# Fitting a nanobody to a glutaredoxin

A helical surface that mixes charged side chains with aromatic and aliphatic ones poses a double problem: a binder must cover the nonpolar atoms without stranding charges away from water or a partner. Here that surface belongs to a glutaredoxin from Gammaproteobacteria, and the binder is a nanobody. All structures and outcomes below are computed predictions, untested by experiment.

Target: MITEPMTMANEETLILYLRNGCGYCHYVQDAIRKLGLTVEERNIWEDPAFEEELMSVTGRRVVPVLRAIDNEGASRWIPESRDIIEYLVSHHSAD

Starting nanobody: QVQLQESGGGLVQPGGSLRLSCAASGTHIRFFDMGWYRQAPGKERELVASIDFLGSTEYAESVEGRFTISRDNVKNTLYLQMNSLKPEDTAMYYCRDEHDGSWGQGTQVTVSS

Here is the predicted structure of the unmutated complex.
């Protein structure tokens, strides 16, 4: 059947800001993979617009940062790999 | 600040059992990979067992089948059940939060007759 039941608390869009050589970014990417999530990656060393966006929102050029966009277009910005992983596991896993 | 405190070590005869505990604060261990390590005098610290946030476990070959890593997410505590202990298991045992590399202070396990 083509209709699927709602299985998660939200159907948010996930964007991960990262850079090359970032060990903490790799921990977040690993969690995303294990949870089977789809995420858009924005590499701040490849596009200066992404770095400027981080600076304007967080005040720092530090990665990883997760941006979760809900069904109404509102963004939650979550810096720090530990906090990102807690968010992902809490909102996107069966427990 | 993640803080880890091991307990449950002691003196035990060969073939005996011990259960180590690692009480955590400053983190919720259910979200992160955790490990038990040991260090015998004059040797490097070595991984004994690990558990990831999905509950998947890995063991050093020397302890597989004898040791079991587990956790209680309500008590925020990591465990190591050690059965069929051998003199070669004598070491200081440490728990570790694998995300940021935090260590506990260790608990001594001594296996001797």

Numbering is sequential along each chain, not by an antibody scheme. Every mutation is in the binder, whose binding loops are CDR1, CDR2 and CDR3. Each candidate is made from the parent sequence, the best design so far, and replaces it only if predicted to be better.

## CDR1 and its neighboring loops

Q: Binder Phe31 rests on target Glu86 and Val89, and binder Asp97 forms a salt bridge with target Arg82. Does Phe31Arg/Asp97Tyr compromise binding?

A: Yes, predicted binding suffers badly. No reliable complex emerges. Losing either the ring or the ion pair could be responsible.

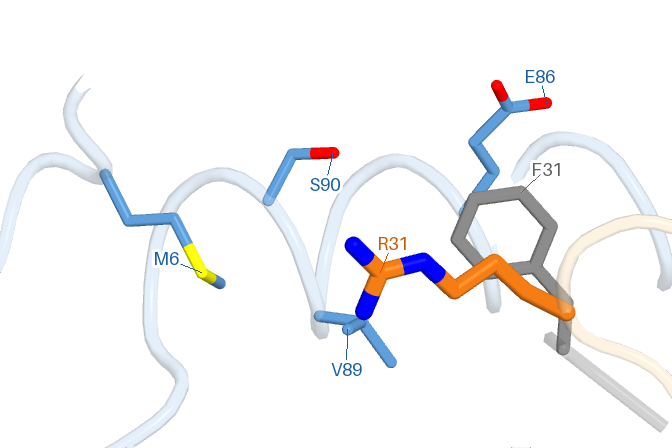
Phe31Arg is shown near target Glu86 and Val89, with the old side chain gray, the new one orange and target residues blue. Here and below, any dashes link polar atoms that lie close in one sampled model; the text follows the consensus of the predictions, so the two can differ.

Q: Binder His28 has no steady contact, while Phe53 lies against target Ala31, Lys34, Leu35 and Val89. Is His28Pro/Phe53Leu a gain, loss or wash?

A: A predicted wash, so the parent sequence stays. Pro28 grazes target Glu86, and binder Thr27 loses its hydrogen bond to target Arg82. Leu53 keeps the ring's partners except Val89, suggesting that another hydrophobe can serve here.

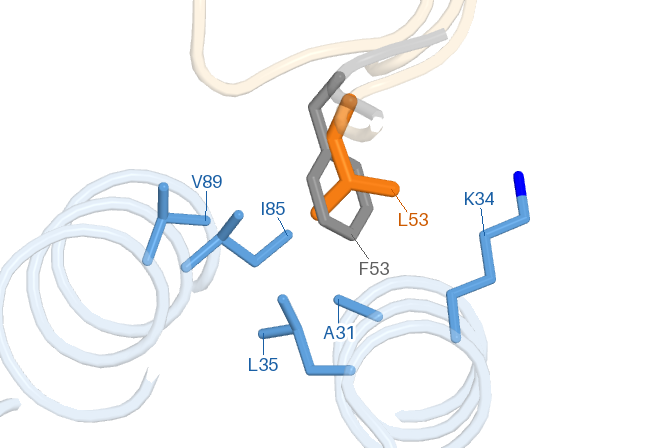
Phe53Leu is shown with target Ala31, Lys34, Leu35 and Val89.

Q: Binder Thr27 hydrogen-bonds to target Arg82, and binder Phe53 covers the patch around target Leu35. Does Thr27Asp/Phe53Asp give the target a stronger partner?

A: No, one predicted to be weaker. Its placement is uncertain, but a carboxylate probably suits that largely nonpolar patch poorly.

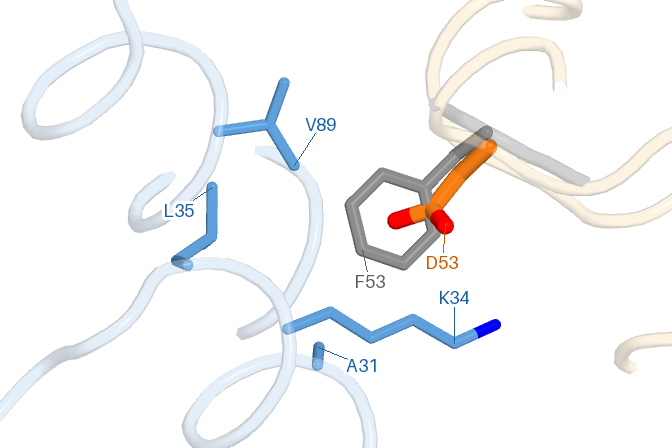
Phe53Asp is laid onto the earlier pose beside target Ala31, Lys34 and Leu35.

Q: Binder Arg30 brushes target Val89 and Asp95, and binder Phe31 meets target Glu86 and Val89. Does Arg30Leu/Phe31Tyr impair binding?

A: Yes, severely, in the prediction. No dependable arrangement shows whether the lost charge or the added hydroxyl matters more.

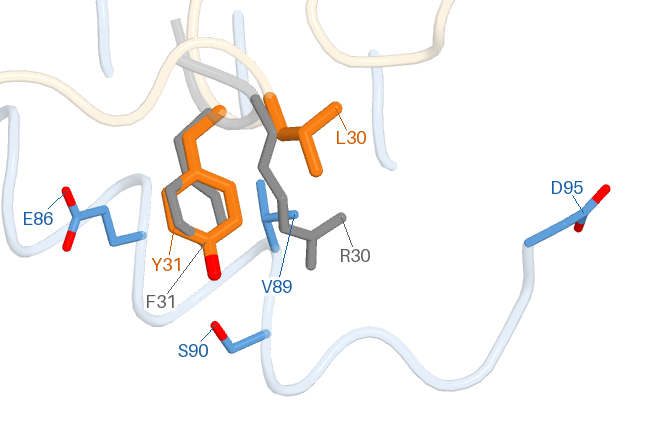
Arg30Leu/Phe31Tyr appears with target Glu86, Val89 and Asp95.

Q: Phe31Gly/Asp97Val replaces the ring on target Glu86 and Val89 and the acid paired with target Arg82. Gain, loss or wash?

A: A large predicted loss. The binder finds no clear position. Different replacements for this pair fare alike, suggesting that at least one original side chain matters.

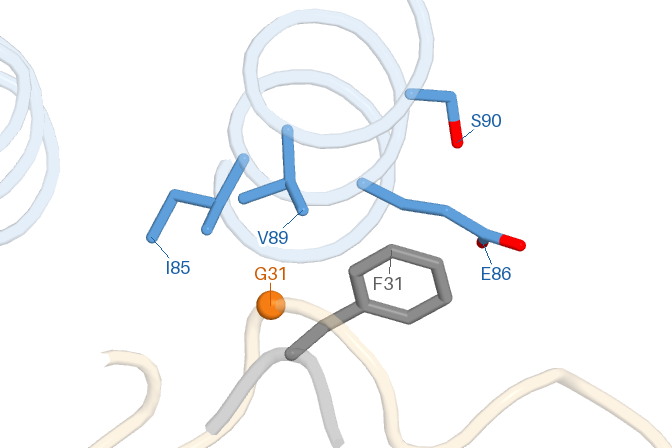
Phe31Gly appears with target Ile85, Glu86 and Val89.

Q: Binder His28 lacks a steady partner, while Phe32 touches target Arg82, Ile85 and Glu86. Does His28Leu/Phe32Tyr make a stronger binder?

A: No, it is expected to be weaker. The geometry is unresolved. The hydroxyl may be hard to accommodate, though this pair cannot isolate its effect.

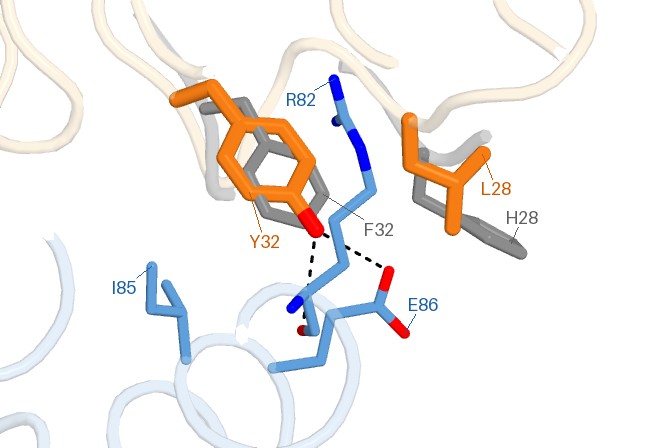
His28Leu/Phe32Tyr is drawn with target Arg82, Ile85 and Glu86.

## Around target Tyr27 and Lys34

Q: Binder Phe53 covers target Ala31, Lys34, Leu35 and Val89. Binder His99 touches target Tyr24, Tyr27, Ser81 and Arg82, hydrogen-bonding to Ser81. Does Phe53His/His99Val compromise binding?

A: It doesn't; predicted binding strengthens, and this becomes the parent sequence. The binder shifts. His53 lies against target Tyr27 and Asp30, with a hydrogen bond to Asp30 and a backbone hydrogen bond to Lys34. Val99 sits on target Tyr24 and Tyr27.

Elsewhere, binder Val2 reaches target Arg82, and binder His28 hydrogen-bonds to target Glu86 and touches Val89. Binder Phe31 leaves target Glu86, and binder Asp52 loses its salt bridge to target Lys34. The gain may come from this overall reseating, and neither mutation can claim it alone.

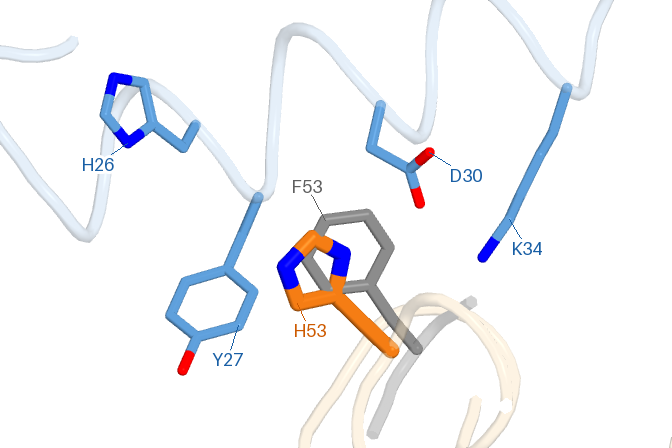
Phe53His is shown near target Tyr27, Asp30 and Lys34, with the old binder laid onto the new pose.

Q: Binder Arg30 now makes a backbone hydrogen bond to target Lys34, and binder Phe32 contacts target Tyr27, Arg82 and Ile85. Is Arg30Glu/Phe32Val a gain, loss or wash?

A: A predicted loss. Glu30 keeps the bond and leans on Lys34, but Val32 has no steady contact. Target Arg82 also loses its bonds to binder Thr27 and Asp97, so the ring may help position it.

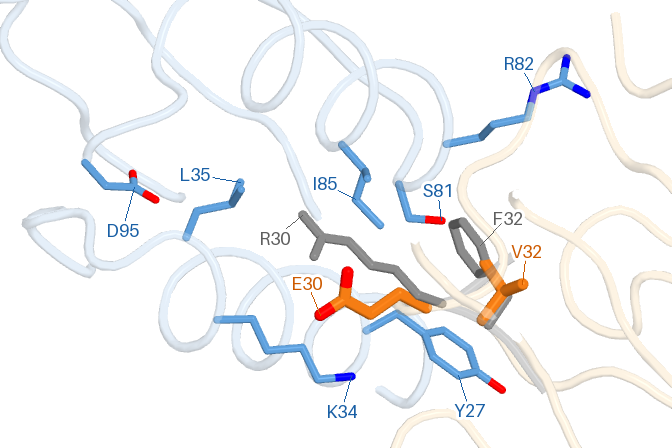
Arg30Glu/Phe32Val appears with target Tyr27, Lys34, Arg82 and Ile85.

Q: Binder His53 bonds to target Asp30 and Lys34, and binder Val99 meets target Tyr24 and Tyr27. Does His53Lys/Val99Ile offer a stronger partner?

A: No, a far weaker one by prediction. No convincing complex forms. Lysine may not reproduce the ring's fit, or isoleucine may crowd the tyrosines.

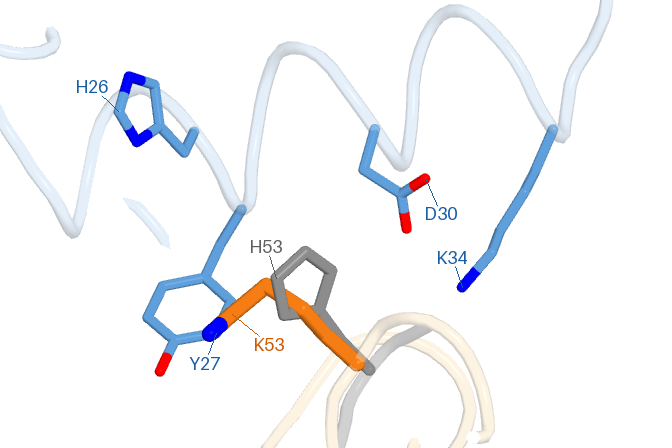
His53Lys is laid onto the earlier pose near target Tyr27, Asp30 and Lys34.

Q: Binder Arg30 has its backbone hydrogen bond to target Lys34. Does Arg30Glu alone weaken binding?

A: No, modelled binding improves, and the mutation is carried forward. The bond persists, and binder His28 gains packing against target Glu86. An acid probably suits the neighborhood of Lys34 better than another positive charge. This also implicates Phe32Val in the earlier paired loss.

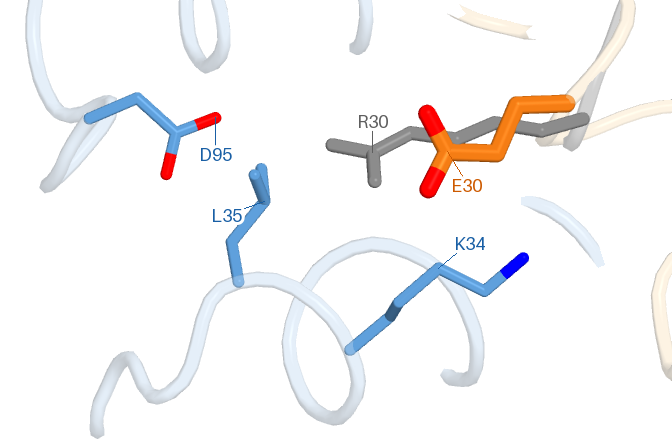
Arg30Glu is drawn with target Lys34, Leu35 and Asp95.

Q: Binder Phe31 now nestles among target Ala31, Lys34, Leu35, Ile85 and Val89, and binder Leu54 touches target Asp30. Is Phe31Lys/Leu54Arg a gain, loss or wash?

A: A heavy predicted loss. The contacts cannot be assigned, but placing lysine's charge in a mostly hydrophobic patch is a likely cost.

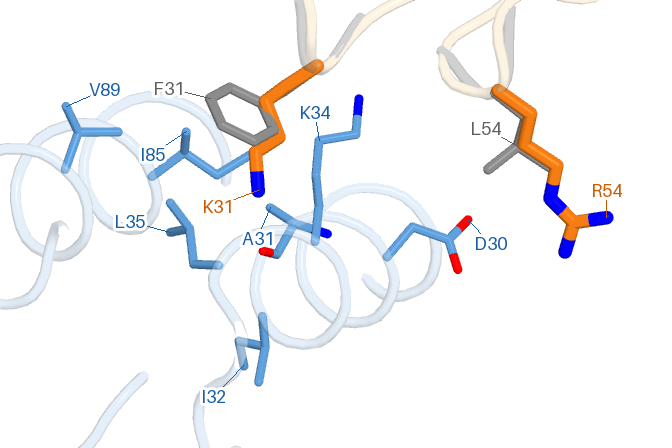
Phe31Lys/Leu54Arg is laid onto the earlier pose near target Asp30, Leu35 and Ile85.

Q: Binder His53 engages target Tyr27, Asp30 and Lys34, and binder Asp100 pairs with target Arg82. Does His53Gly/Asp100Thr yield a stronger partner?

A: No, its computed binding is far weaker. The binder has no settled placement, plausibly because a bonding ring and a salt bridge disappear together.

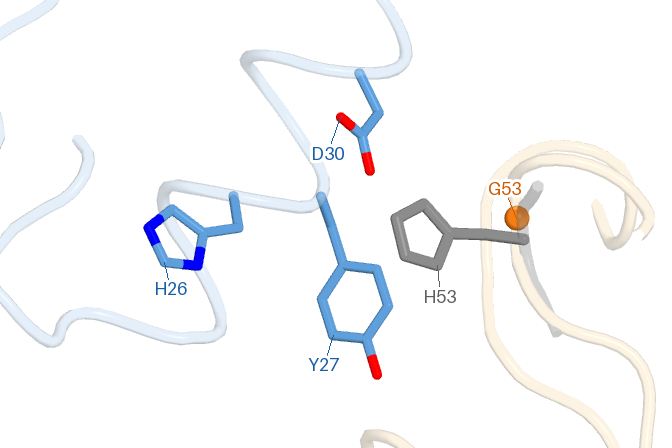
His53Gly appears with target His26, Tyr27 and Asp30.

## Along the target helix from Ser81 to Val89

Q: Binder His28 hydrogen-bonds to target Glu86 and touches both it and Val89. Binder Thr57 has no steady contact. Does His28Leu/Thr57Ile compromise binding?

A: No, it strengthens predicted binding, and both mutations join the parent sequence. Leu28 rests on target Ile85 and Val89, and binder Phe32 gains contact with target Ser81. Ile57 remains unengaged, so hydrophobic packing by leucine is a plausible explanation, though neither mutation is tried alone.

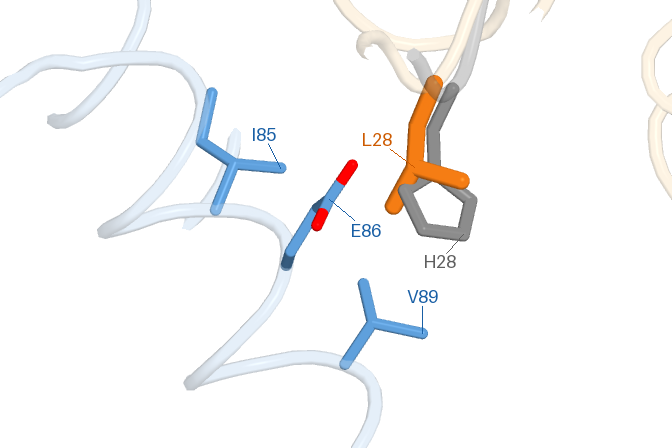
His28Leu is shown with target Ile85, Glu86 and Val89.

Q: Binder Glu30 now also forms a salt bridge with target Lys34, while binder Phe31 occupies the patch around target Leu35 and Ile85. Is Glu30Arg/Phe31Pro a gain, loss or wash?

A: A large computed loss. No trustworthy structure results. Charge reversal, loss of the aromatic ring and proline's backbone constraint could all contribute.

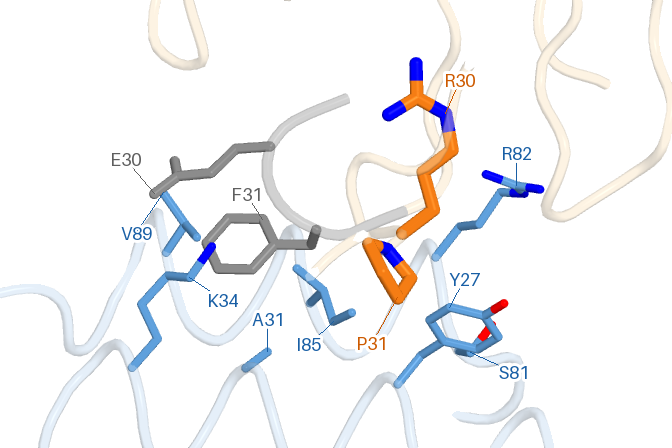
Glu30Arg/Phe31Pro is laid onto the earlier pose near target Lys34, Ile85 and Val89.

Q: Binder Asp97 forms a salt bridge with target Arg82. Does Asp97Tyr alone make a stronger partner than the parent sequence?

A: No, it is predicted to be much weaker. Its placement is unclear, but a bulky neutral ring apparently cannot stand in for the small acid.

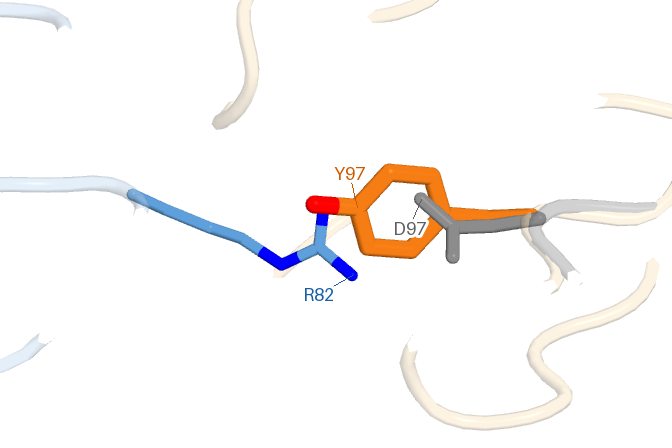
Asp97Tyr is laid onto the earlier pose beside target Arg82.

Q: Binder Phe32 lies against target Tyr27, Ser81, Arg82 and Ile85. Does Phe32Arg harm binding?

A: Yes, modelled binding falls sharply. No reliable fit emerges, probably because aromatic packing gives way to a positive charge beside Arg82.

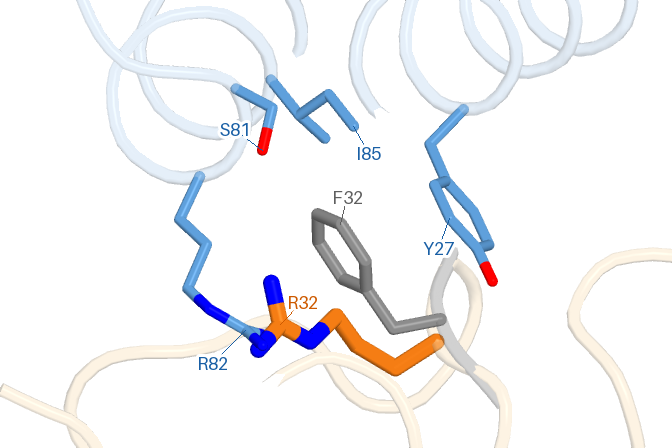
Phe32Arg is laid onto the earlier pose among target Tyr27, Ser81, Arg82 and Ile85.

Q: Binder Thr27 touches and hydrogen-bonds to target Arg82. Is Thr27Asp a gain, loss or wash?

A: A large predicted loss. Asp27 still touches Arg82, without the hydrogen bond. Binder Asp97 loses its salt bridge, and binder Phe32 leaves target Ser81. The extra acid seems to disrupt the network around the arginine.

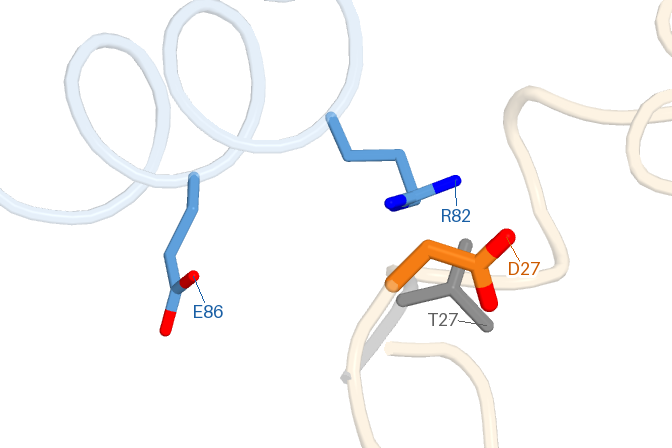
Thr27Asp appears with target Arg82 and Glu86.

Q: Phe32Leu replaces the ring touching target Tyr27, Ser81, Arg82 and Ile85. Does the target get a stronger partner?

A: No, a far weaker one in the prediction. The contacts are unresolved, but hydrophobicity alone appears insufficient: the ring's size and flatness probably matter.

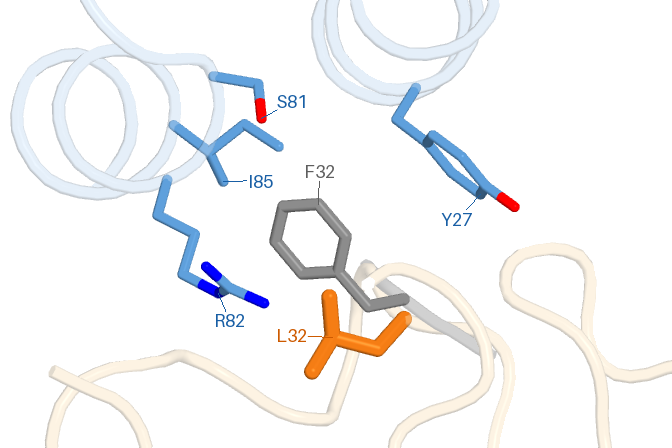
Phe32Leu is drawn with target Tyr27, Ser81, Arg82 and Ile85.

Q: Binder Leu54 touches target Asp30, while binder Asp100 hydrogen-bonds to target Tyr24 and pairs with Arg82. Does Leu54Phe/Asp100Thr compromise binding?

A: Yes, predicted binding weakens. Phe54 still meets Asp30, but Thr100 only skims Arg82, making the lost polar bonds the likelier cause.

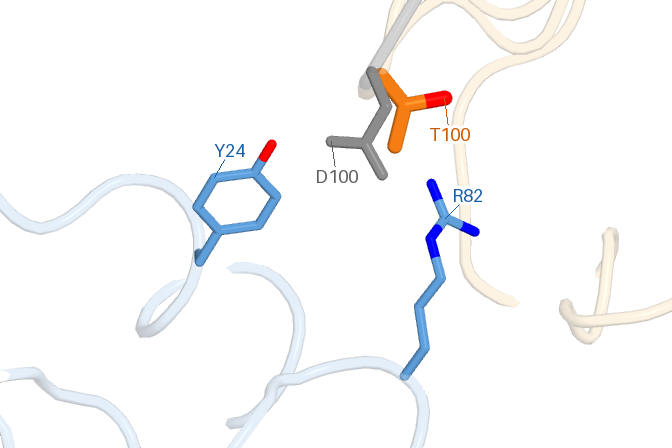
Asp100Thr appears with target Tyr24 and Arg82.

## The whole interface

The best design carries His28Leu/Arg30Glu/Phe53His/Thr57Ile/His99Val. It is predicted to bind far better than the start, with a confidently modelled interface.

Final nanobody: QVQLQESGGGLVQPGGSLRLSCAASGTLIEFFDMGWYRQAPGKERELVASIDHLGSIEYAESVEGRFTISRDNVKNTLYLQMNSLKPEDTAMYYCRDEVDGSWGQGTQVTVSS

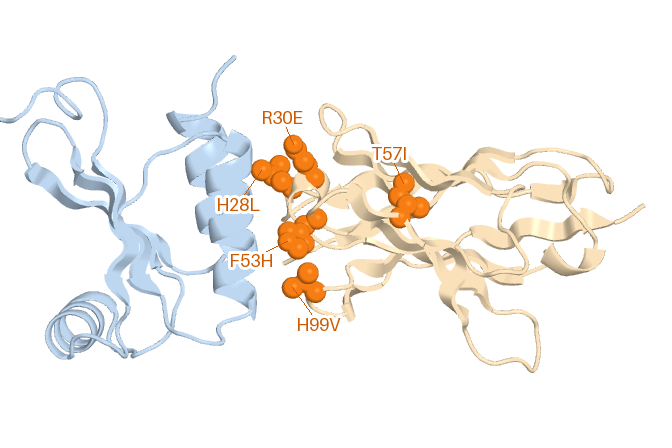
The final complex shows the target in pale blue and the binder in pale orange, with mutated side chains as orange spheres.

The predictions favor a nonpolar core from CDR1: binder Phe31 between target Leu35 and Ile85, binder Phe32 against target Tyr27 and Arg82, and binder Leu28 on target Ile85 and Val89. Nearby, binder Val99 covers target Tyr24 and Tyr27.

Around that core, they favor precisely placed polar groups. Target Arg82 takes the binder's acidic Asp97 and Asp100 plus its neutral Thr27. Target Lys34 pairs with binder Glu30, target Asp30 with binder His53, and target Tyr27 with binder Asp33.

The clearest changes to avoid, each unfavorable on its own, are leucine or arginine at binder position 32, tyrosine at 97 and aspartate at 27. Every candidate that replaces Phe31 also fares far worse, although always alongside another mutation, so the predictions favor keeping both CDR1 phenylalanines.